# A minibinder against an actinomycete SDR family oxidoreductase

Target, an SDR family NAD(P)-dependent oxidoreductase from Actinomycetes: MLALMNDGGAIVNTGSNSALDTGTASGYSSYASQKGAVHVLTRCWAKELAPRRIRVNAVAPGSTRTRIVDDIFTRMPEVIPPVVETIPLGRIGEPEDIGRVIAFRLSEAGGWITGQVIEASGGQGL

Starting binder, 83 residues: SPSPSEARYVEAMKKAAPELAKEAKTIEELAELLAEVFPNPPFSKLSKAAREEIKKLLRNVRGLGLGPDEADEVFERLVELLQ

Structure prediction before any mutation:
């Protein structure tokens, strides 16, 4: 989970609890559904921070080759095909796939987007 | 019975769960690791049969150093994370 802010800027939350473990969010993340809590917090913060011209968005990744995921896939490659079968775009995500979505949401091109959760999962589960 | 694709997904979870339990220090951490490797939407639309297979998997996890009730807690956290 990553939250980013800059001058006039944007905060991007991922679909995990780590960036939402601020003092206000930590109890709610353990209580609420992950997807539901992220959507509610993203919308609430977007509305509250809009007068300060701060945008708030989140990214919900699918299966992504983080260090831990890569370690499991290396040791047990047989678990990869069942996971990939759920992904219409046909591969496990890389951290760079998520990073490019975040960069877009922080960029001038994403300047009219706030309060949104973007699933960046290769279509996983469709 | 689960669909063939659901069954393959659950079987992959069965194979990976013991290895992920070695990395987890808490039940919450184990559920988060499982959700990271096996994220949903598929689990939000799971058949009743597939859900029962996941419960069966989680009851067997307790042989990995978890307490007797920890498997039920992992299941509840996994369902929350994957909905």
């Amino acid at each position: 989970m990553l939250a980013l802010m800059n001058d006039g800027g944007a905060i991007v939350n991922t679909g995990s609890n780590s960036a939402l473990d601020t003092g206000t969010a930590s109890g709610y993340s353990s209580y609420a559904s992950q997807k539901g809590a992220v959507h509610v917090l993203t919308r609430c913060w977007a509305k509250e921070l809009a007068p300060r011209r701060i945008r708030v968005n989140a990214v919900a990744p699918g299966s992504t080759r983080t260090r831990i995921v890569d370690d499991i896939f290396t040791r047990m490659p047989e678990v990869i095909p069942p996971v990939v079968e759920t992904i219409p775009l046909g591969r496990i995500g890389e951290p760079e796939d998520i990073g490019r979505v975040i960069a877009f949401r922080l960029s001038e091109a994403g300047g009219w987007i706030t309060g949104q959760v973007i699933e960046a999962s290769g279509g996983q589960g469709l | 019975s689960p669909s063939p694709s659901e069954a393959r997904y659950v079987e992959a979870m069965k194979k990976a769960a013991p290895e992920l339990a070695k990395e987890a220090k808490t039940i919450e951490e184990l559920a988060e690791l499982l959700a990271e490797v096996f994220p949903n939407p598929p689990f939000s639309k799971l058949s009743k049969a597939a859900r029962e297979e996941i419960k069966k998997l989680l009851r067997n996890v307790r042989g990995l150093g978890l307490g007797p009730d920890e498997a039920d807690e992992v299941f509840e956290r996994l369902v929350e994370l994957l909905q």

The site centres on a helical stretch of the target, where nonpolar Ile68, Val69, Ile72, Phe73, Met76, Val79, Pro82 and Val83 lie among charged Asp71, Arg75, Glu78 and Glu85. Loop residues Ser63 and Thr66 adjoin it. The binder approaches mainly through its first two helices.

Every structure and binding outcome here comes from computation, and none from measurement. Each variant mutates the baseline, the best design so far.

## 1. Binder positions 9, 36 and 41

The predicted consequence of p.Tyr9Glu, p.Glu36Asp and p.Pro41Trp for complex formation is a loss. In the baseline, Tyr9 rests on target Val83 and Thr86, Glu36 hydrogen-bonds to target Thr66, and Pro41 grazes target Gly125. Charge against nonpolar surface, shorter reach and added bulk could each interfere, but the variant has no reliable pose to inspect.

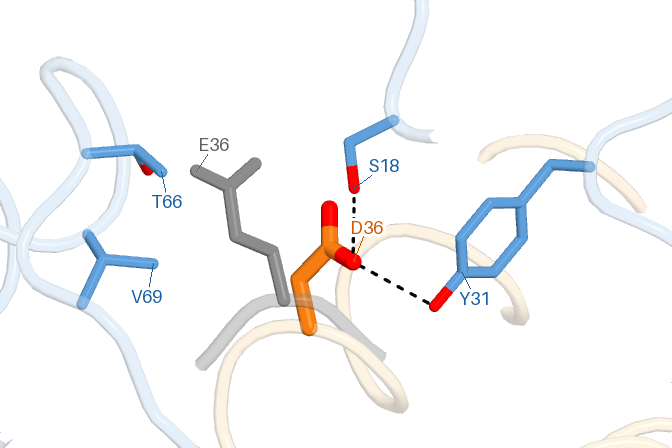
Close-up of p.Glu36Asp with target Ser18, Tyr31, Thr66 and Val69; close-ups show the old side chain gray, the new orange and the target blue. Each close-up shows one of several predicted models, with close polar atoms joined by dashes; the text goes by what most predictions agree on, which may be fewer bonds.

## 2. Binder positions 9, 15 and 33

The variant with p.Tyr9Phe, p.Lys15Asn and p.Leu33Lys is modelled as a worse binder than the baseline. Its placement is uncertain. Lys15 originally lies along target Met76 and Glu78, and Leu33 against target Ile68. Asparagine may be too short to replace lysine, though the three effects are inseparable.

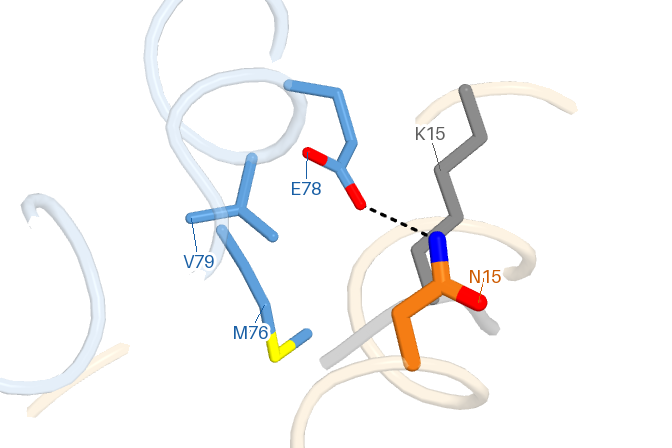
Close-up of p.Lys15Asn with target Met76, Glu78 and Val79.

## 3. Binder positions 9, 15 and 38

Together, p.Tyr9Val, p.Lys15Trp and p.Phe38Leu sharply reduce predicted binding. Again no dependable pose emerges. Both aromatic rings that covered target Val83 become smaller side chains, plausibly leaving it underpacked, while a bulky ring replaces the flexible lysine.

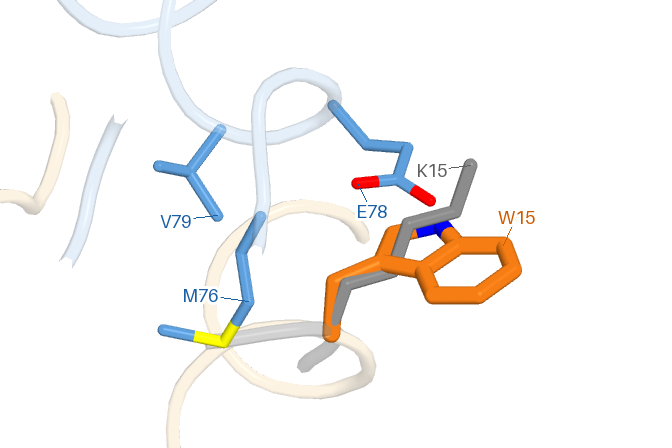
Close-up of p.Lys15Trp with target Met76, Glu78 and Val79.

## 4. Binder positions 16, 42 and 82

The mutations p.Ala16Val, p.Pro42Ala and p.Leu82Asn boost computed affinity. Ala16 only brushed target Ile72 and Met76; valine packs against both and reaches target Val79, suggesting that it fills a hydrophobic gap. The binder shifts, residue 42 trades target Thr86 for a faint touch on Gly125, and Asn82 grazes target Lys35. Tyr9 loses target Val83. All three mutations enter the baseline.

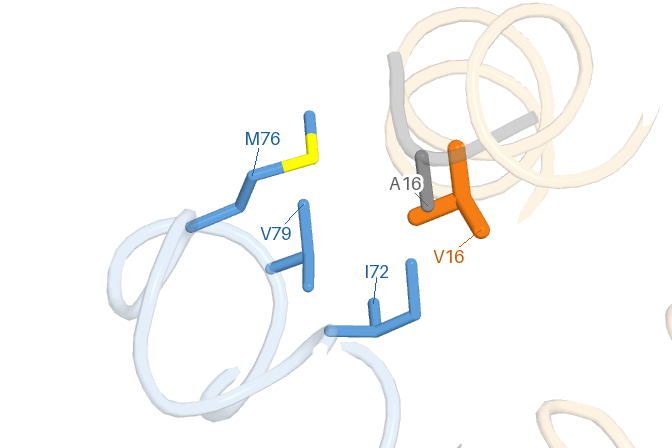
Close-up of p.Ala16Val with target Ile72, Met76 and Val79.

## 5. Binder positions 12, 29 and 41

Introducing p.Ala12Pro, p.Glu29Gly and p.Pro41Thr lowers predicted affinity. No pose is trustworthy. Ala12 sat against target Val79 and Pro82, whereas Glu29 and Pro41 made little or no contact. Proline and glycine both tend to destabilize helices, so the scaffold itself may suffer.

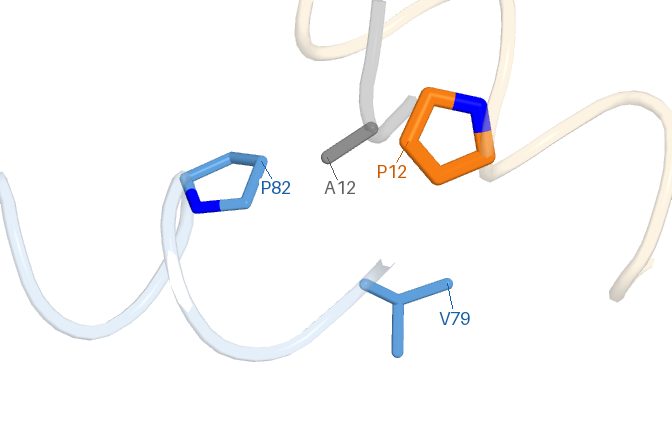
Close-up of p.Ala12Pro with target Val79 and Pro82.

## 6. Binder positions 5, 8 and 20

The variant with p.Ser5Arg, p.Arg8Tyr and p.Leu20Ile is predicted to show weaker binding than the baseline. Tyr8 packs on target Pro81, Pro82 and Glu85 but forfeits the salt bridge to Glu85, which Arg5 merely grazes. Leu20 covered target Ile68 and Ile72; isoleucine scarcely reaches Ile72. Val16 also loses target Met76.

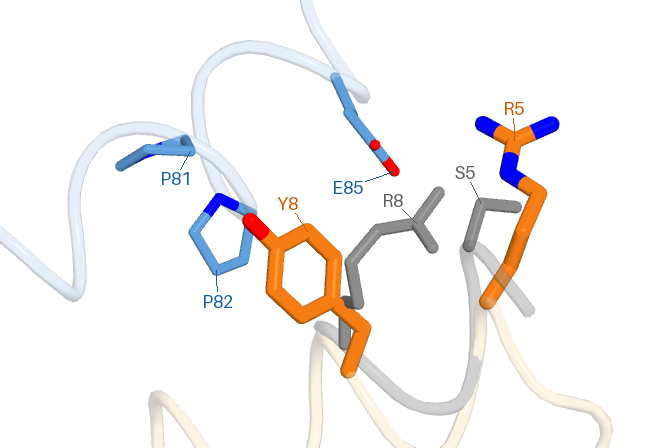
Close-up of p.Arg8Tyr and p.Ser5Arg with target Pro81, Pro82 and Glu85.

## 7. Binder positions 19, 20 and 37

For p.Glu19Asp, p.Leu20Met and p.Val37Met, the computed result is a loss of binding. The shorter Asp19 drops the salt bridge to target Arg75, and Met20 keeps only target Ile72. Met37 extends from target Phe73 to Val69, Val79 and Val83, but the pose moves and its backbone hydrogen bond to target Ser63 disappears. Wider packing apparently fails to compensate.

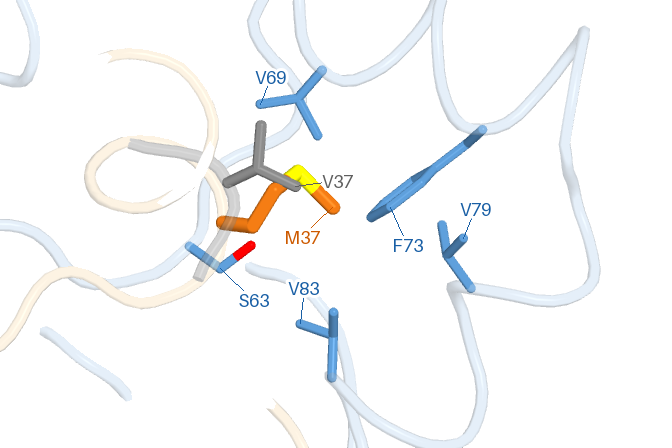
Close-up of p.Val37Met with target Ser63, Val69, Phe73, Val79 and Val83.

## 8. Binder positions 16, 36 and 37

With p.Val16Ala, p.Glu36Ala and p.Val37Ile, the design is predicted to be a poorer binder. It cannot be placed confidently. The alanines remove the valine's hydrophobic bulk and a glutamate that now lies against target Asn17. Either could mask the effect of enlarging residue 37 beside target Phe73.

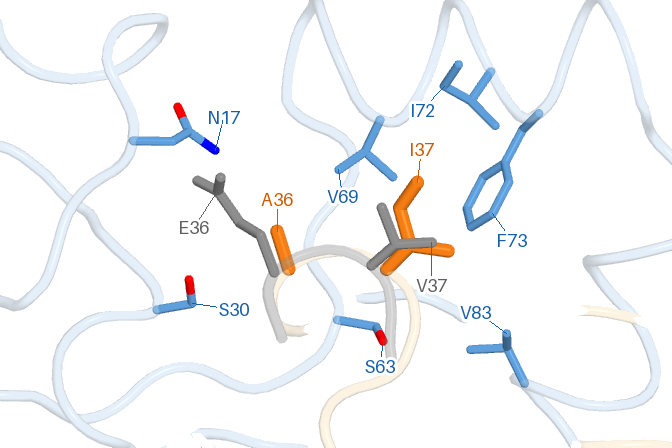
Close-up of p.Val37Ile and p.Glu36Ala with target Asn17, Ser63, Val69, Ile72 and Phe73.

## 9. Binder positions 19, 20 and 33

In this binder, p.Glu19Asp, p.Leu20Gly and p.Leu33Tyr reduce modelled binding. In the shifted pose Asp19 retains the bridge to target Arg75. However, Gly20 abandons target Ile68 and Ile72, and residue 33 moves from Ile68 to Ile72. Uncovering Ile68 is a plausible cost.

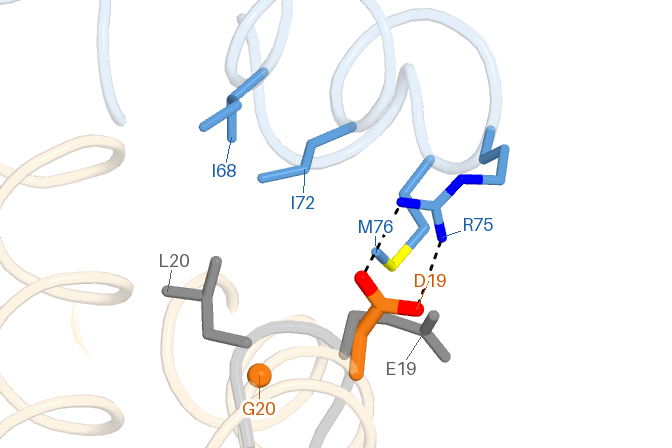
Close-up of p.Glu19Asp and p.Leu20Gly with target Ile68, Ile72, Arg75 and Met76.

## 10. Binder positions 30, 33 and 37

The mutations p.Leu30Phe, p.Leu33Lys and p.Val37Ile improve predicted affinity. Ile37 preserves the backbone bond to target Ser63 and packs on target Val69 and Ile72, where valine met Phe73. Lys33 still contacts target Ile68, presumably through its methylene chain, while residue 30 stays off the interface. As the pose adjusts, Glu23 bridges to target Arg75, although it also nears like-charged Asp71.

All three are carried forward. Lys33 and Ile37 each appeared in a losing variant, so a combined result need not describe each member.

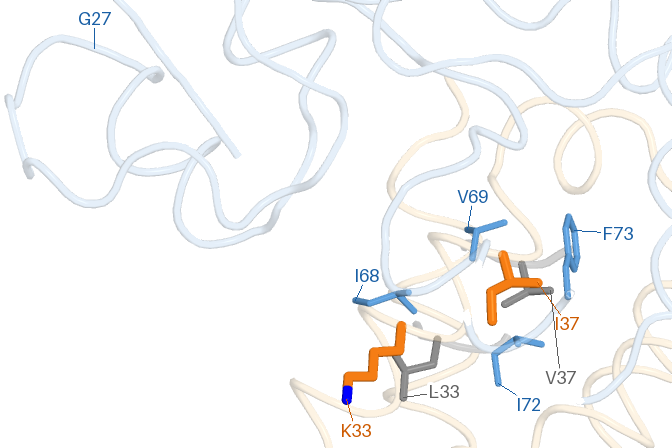
Close-up of p.Val37Ile and p.Leu33Lys with target Ile68, Val69, Ile72 and Phe73.

## 11. Binder positions 14, 62 and 77

Introducing p.Lys14Arg, p.Arg62Lys and p.Arg77Tyr leaves computed affinity about the same. The first two conserve charge away from the interface. Tyr77 adds a hydrogen bond to target Tyr31 and packing on Tyr31 and Lys35, while Lys15 loses target Val79. The new contacts bring no evident advantage, and the baseline stands.

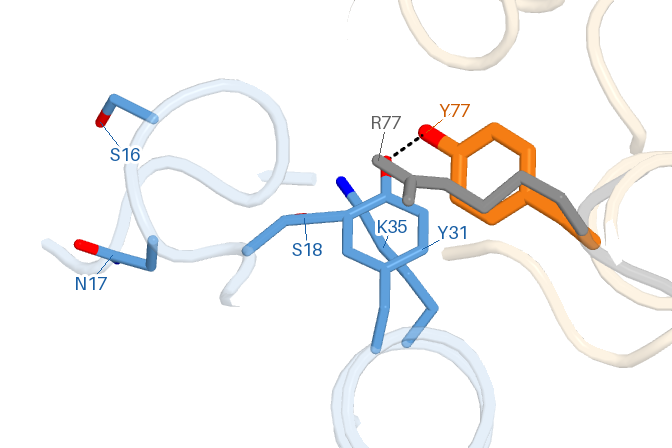
Close-up of p.Arg77Tyr with target Ser16, Asn17, Ser18, Tyr31 and Lys35.

## 12. Binder positions 15, 32 and 36

The variant with p.Lys15Arg, p.Glu32Asp and p.Glu36Arg is expected to bind less tightly. Arg15 gains a salt bridge to target Glu78, and residue 32 remains marginal near target Ser18. Arg36 loses glutamate's hydrogen bond to target Thr66 and its packing on Thr66 and Ile68, perhaps because a long cation fits poorly there. The binder shifts, separating Leu20 from target Ile72.

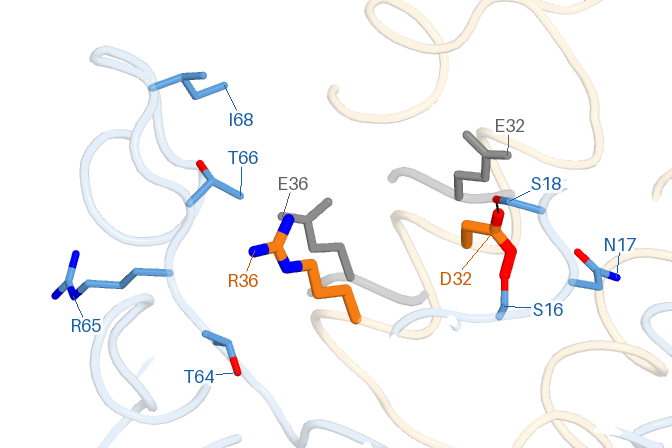
Close-up of p.Glu36Arg and p.Glu32Asp with target Ser16, Asn17, Ser18, Thr66 and Ile68.

## 13. Binder positions 9, 23 and 40

Combining p.Tyr9Phe, p.Glu23Phe and p.Asn40Leu yields a predicted drop in binding. Phe9 keeps target Thr86, and residue 40 makes no lasting contact either way. Phe23 relieves the repulsion with target Asp71 but surrenders the bridge to Arg75, possibly a poor exchange. Glu36 also loses its packing on target Thr66.

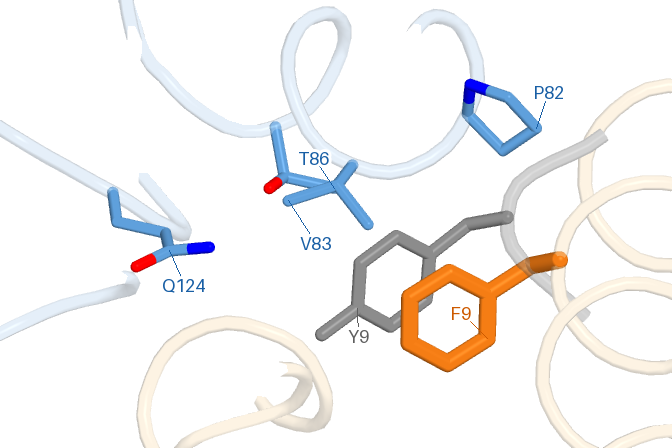
Close-up of p.Tyr9Phe with target Pro82, Val83, Thr86 and Gln124.

## 14. Binder positions 18, 77 and 79

The variant with p.Pro18Ala, p.Arg77Tyr and p.Val79Thr is modelled as a better binder. Direct contacts explain little: binder residues 18 and 79 stay clear of the target, and Tyr77 only skims target Asn17 and Ser18. Removing a proline may steady helix 1, where Glu19 gains target Met76; Pro41 also gains target Ala60. All three join the baseline.

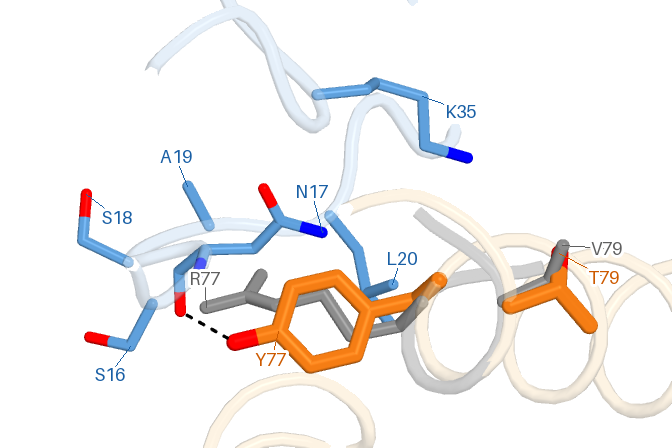
Close-up of p.Arg77Tyr and p.Val79Thr with target Ser16, Asn17, Ser18 and Lys35.

## 15. Binder positions 9, 19 and 36

Together, p.Tyr9Ile, p.Glu19Asp and p.Glu36Asn weaken predicted binding. Ile9 exchanges target Thr86 for Pro82 while keeping Val83. Asp19 retains its partners, and Asn36 keeps the hydrogen bond to target Thr66 and adds a backbone bond to Thr64. The cost may lie in the altered pose, which breaks the salt bridge between Lys45 and target Glu119.

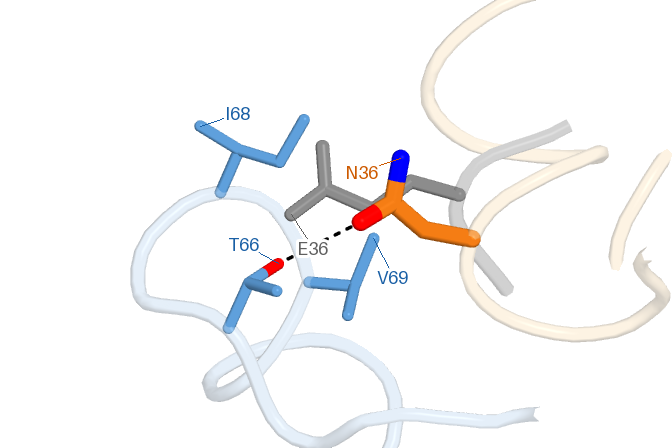
Close-up of p.Glu36Asn with target Thr66, Ile68 and Val69.

## 16. Binder positions 9, 36 and 80

The mutations p.Tyr9Ser, p.Glu36Arg and p.Glu80Thr severely compromise computed affinity. Ser9 no longer covers target Val83, Arg36 gives up the bond to target Thr66 and the nearby packing, and Thr80 hardly reaches target Lys35. With three contact points loosened, the binder shifts, and Val16 and Leu20 lose target Met76 and Ile72, respectively.

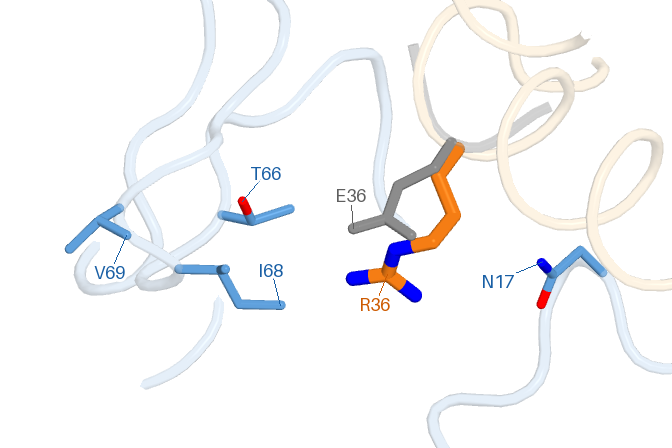
Close-up of p.Glu36Arg with target Asn17, Thr66, Ile68 and Val69.

## What the target wants

Variant 14, which accumulates the mutations of variants 4, 10 and 14, is best overall. It has a confidently modelled interface and far better predicted binding than the starting design.

Final binder: SPSPSEARYVEAMKKVAAELAKEAKTIEEFAEKLAEIFPNPAFSKLSKAAREEIKKLLRNVRGLGLGPDEADEVFEYLTELNQ

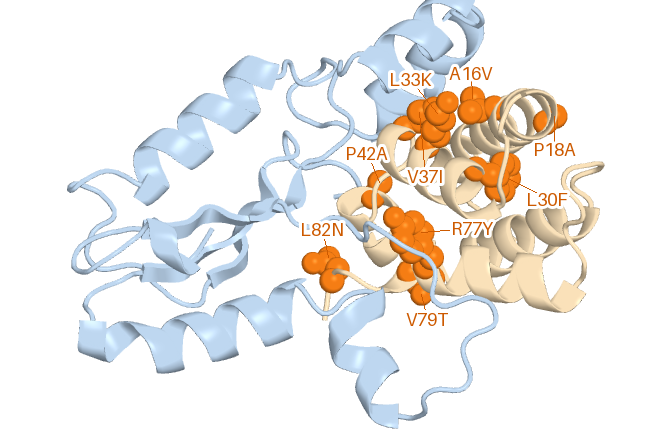
The final complex, with the target pale blue, the binder pale orange and side chains that differ from the start as orange spheres.

The predictions favor close hydrophobic coverage of the target's helical face. Binder Val16, Leu20 and Ile37 converge on target Ile72, Ala12 fits against Val79 and Pro82, and Tyr9 and Phe38 supply rings over Val83. Target Ile68 accepts the long chain of binder Lys33.

Around this core, they favor binder Arg8 opposite target Glu85, glutamates at 19 and 23 opposite Arg75, and Lys45 opposite Glu119. Binder Glu36 hydrogen-bonds to target Thr66, and the backbone of residue 37 to Ser63.

Every replacement of binder Tyr9, Lys15, Glu19, Leu20 or Glu36 occurs in a variant predicted to bind worse, though none is tested alone. The models thus argue against shrinking core side chains, reversing the charge at 36, placing proline or glycine within the contacting helices, or adding contacts at the expense of established ones.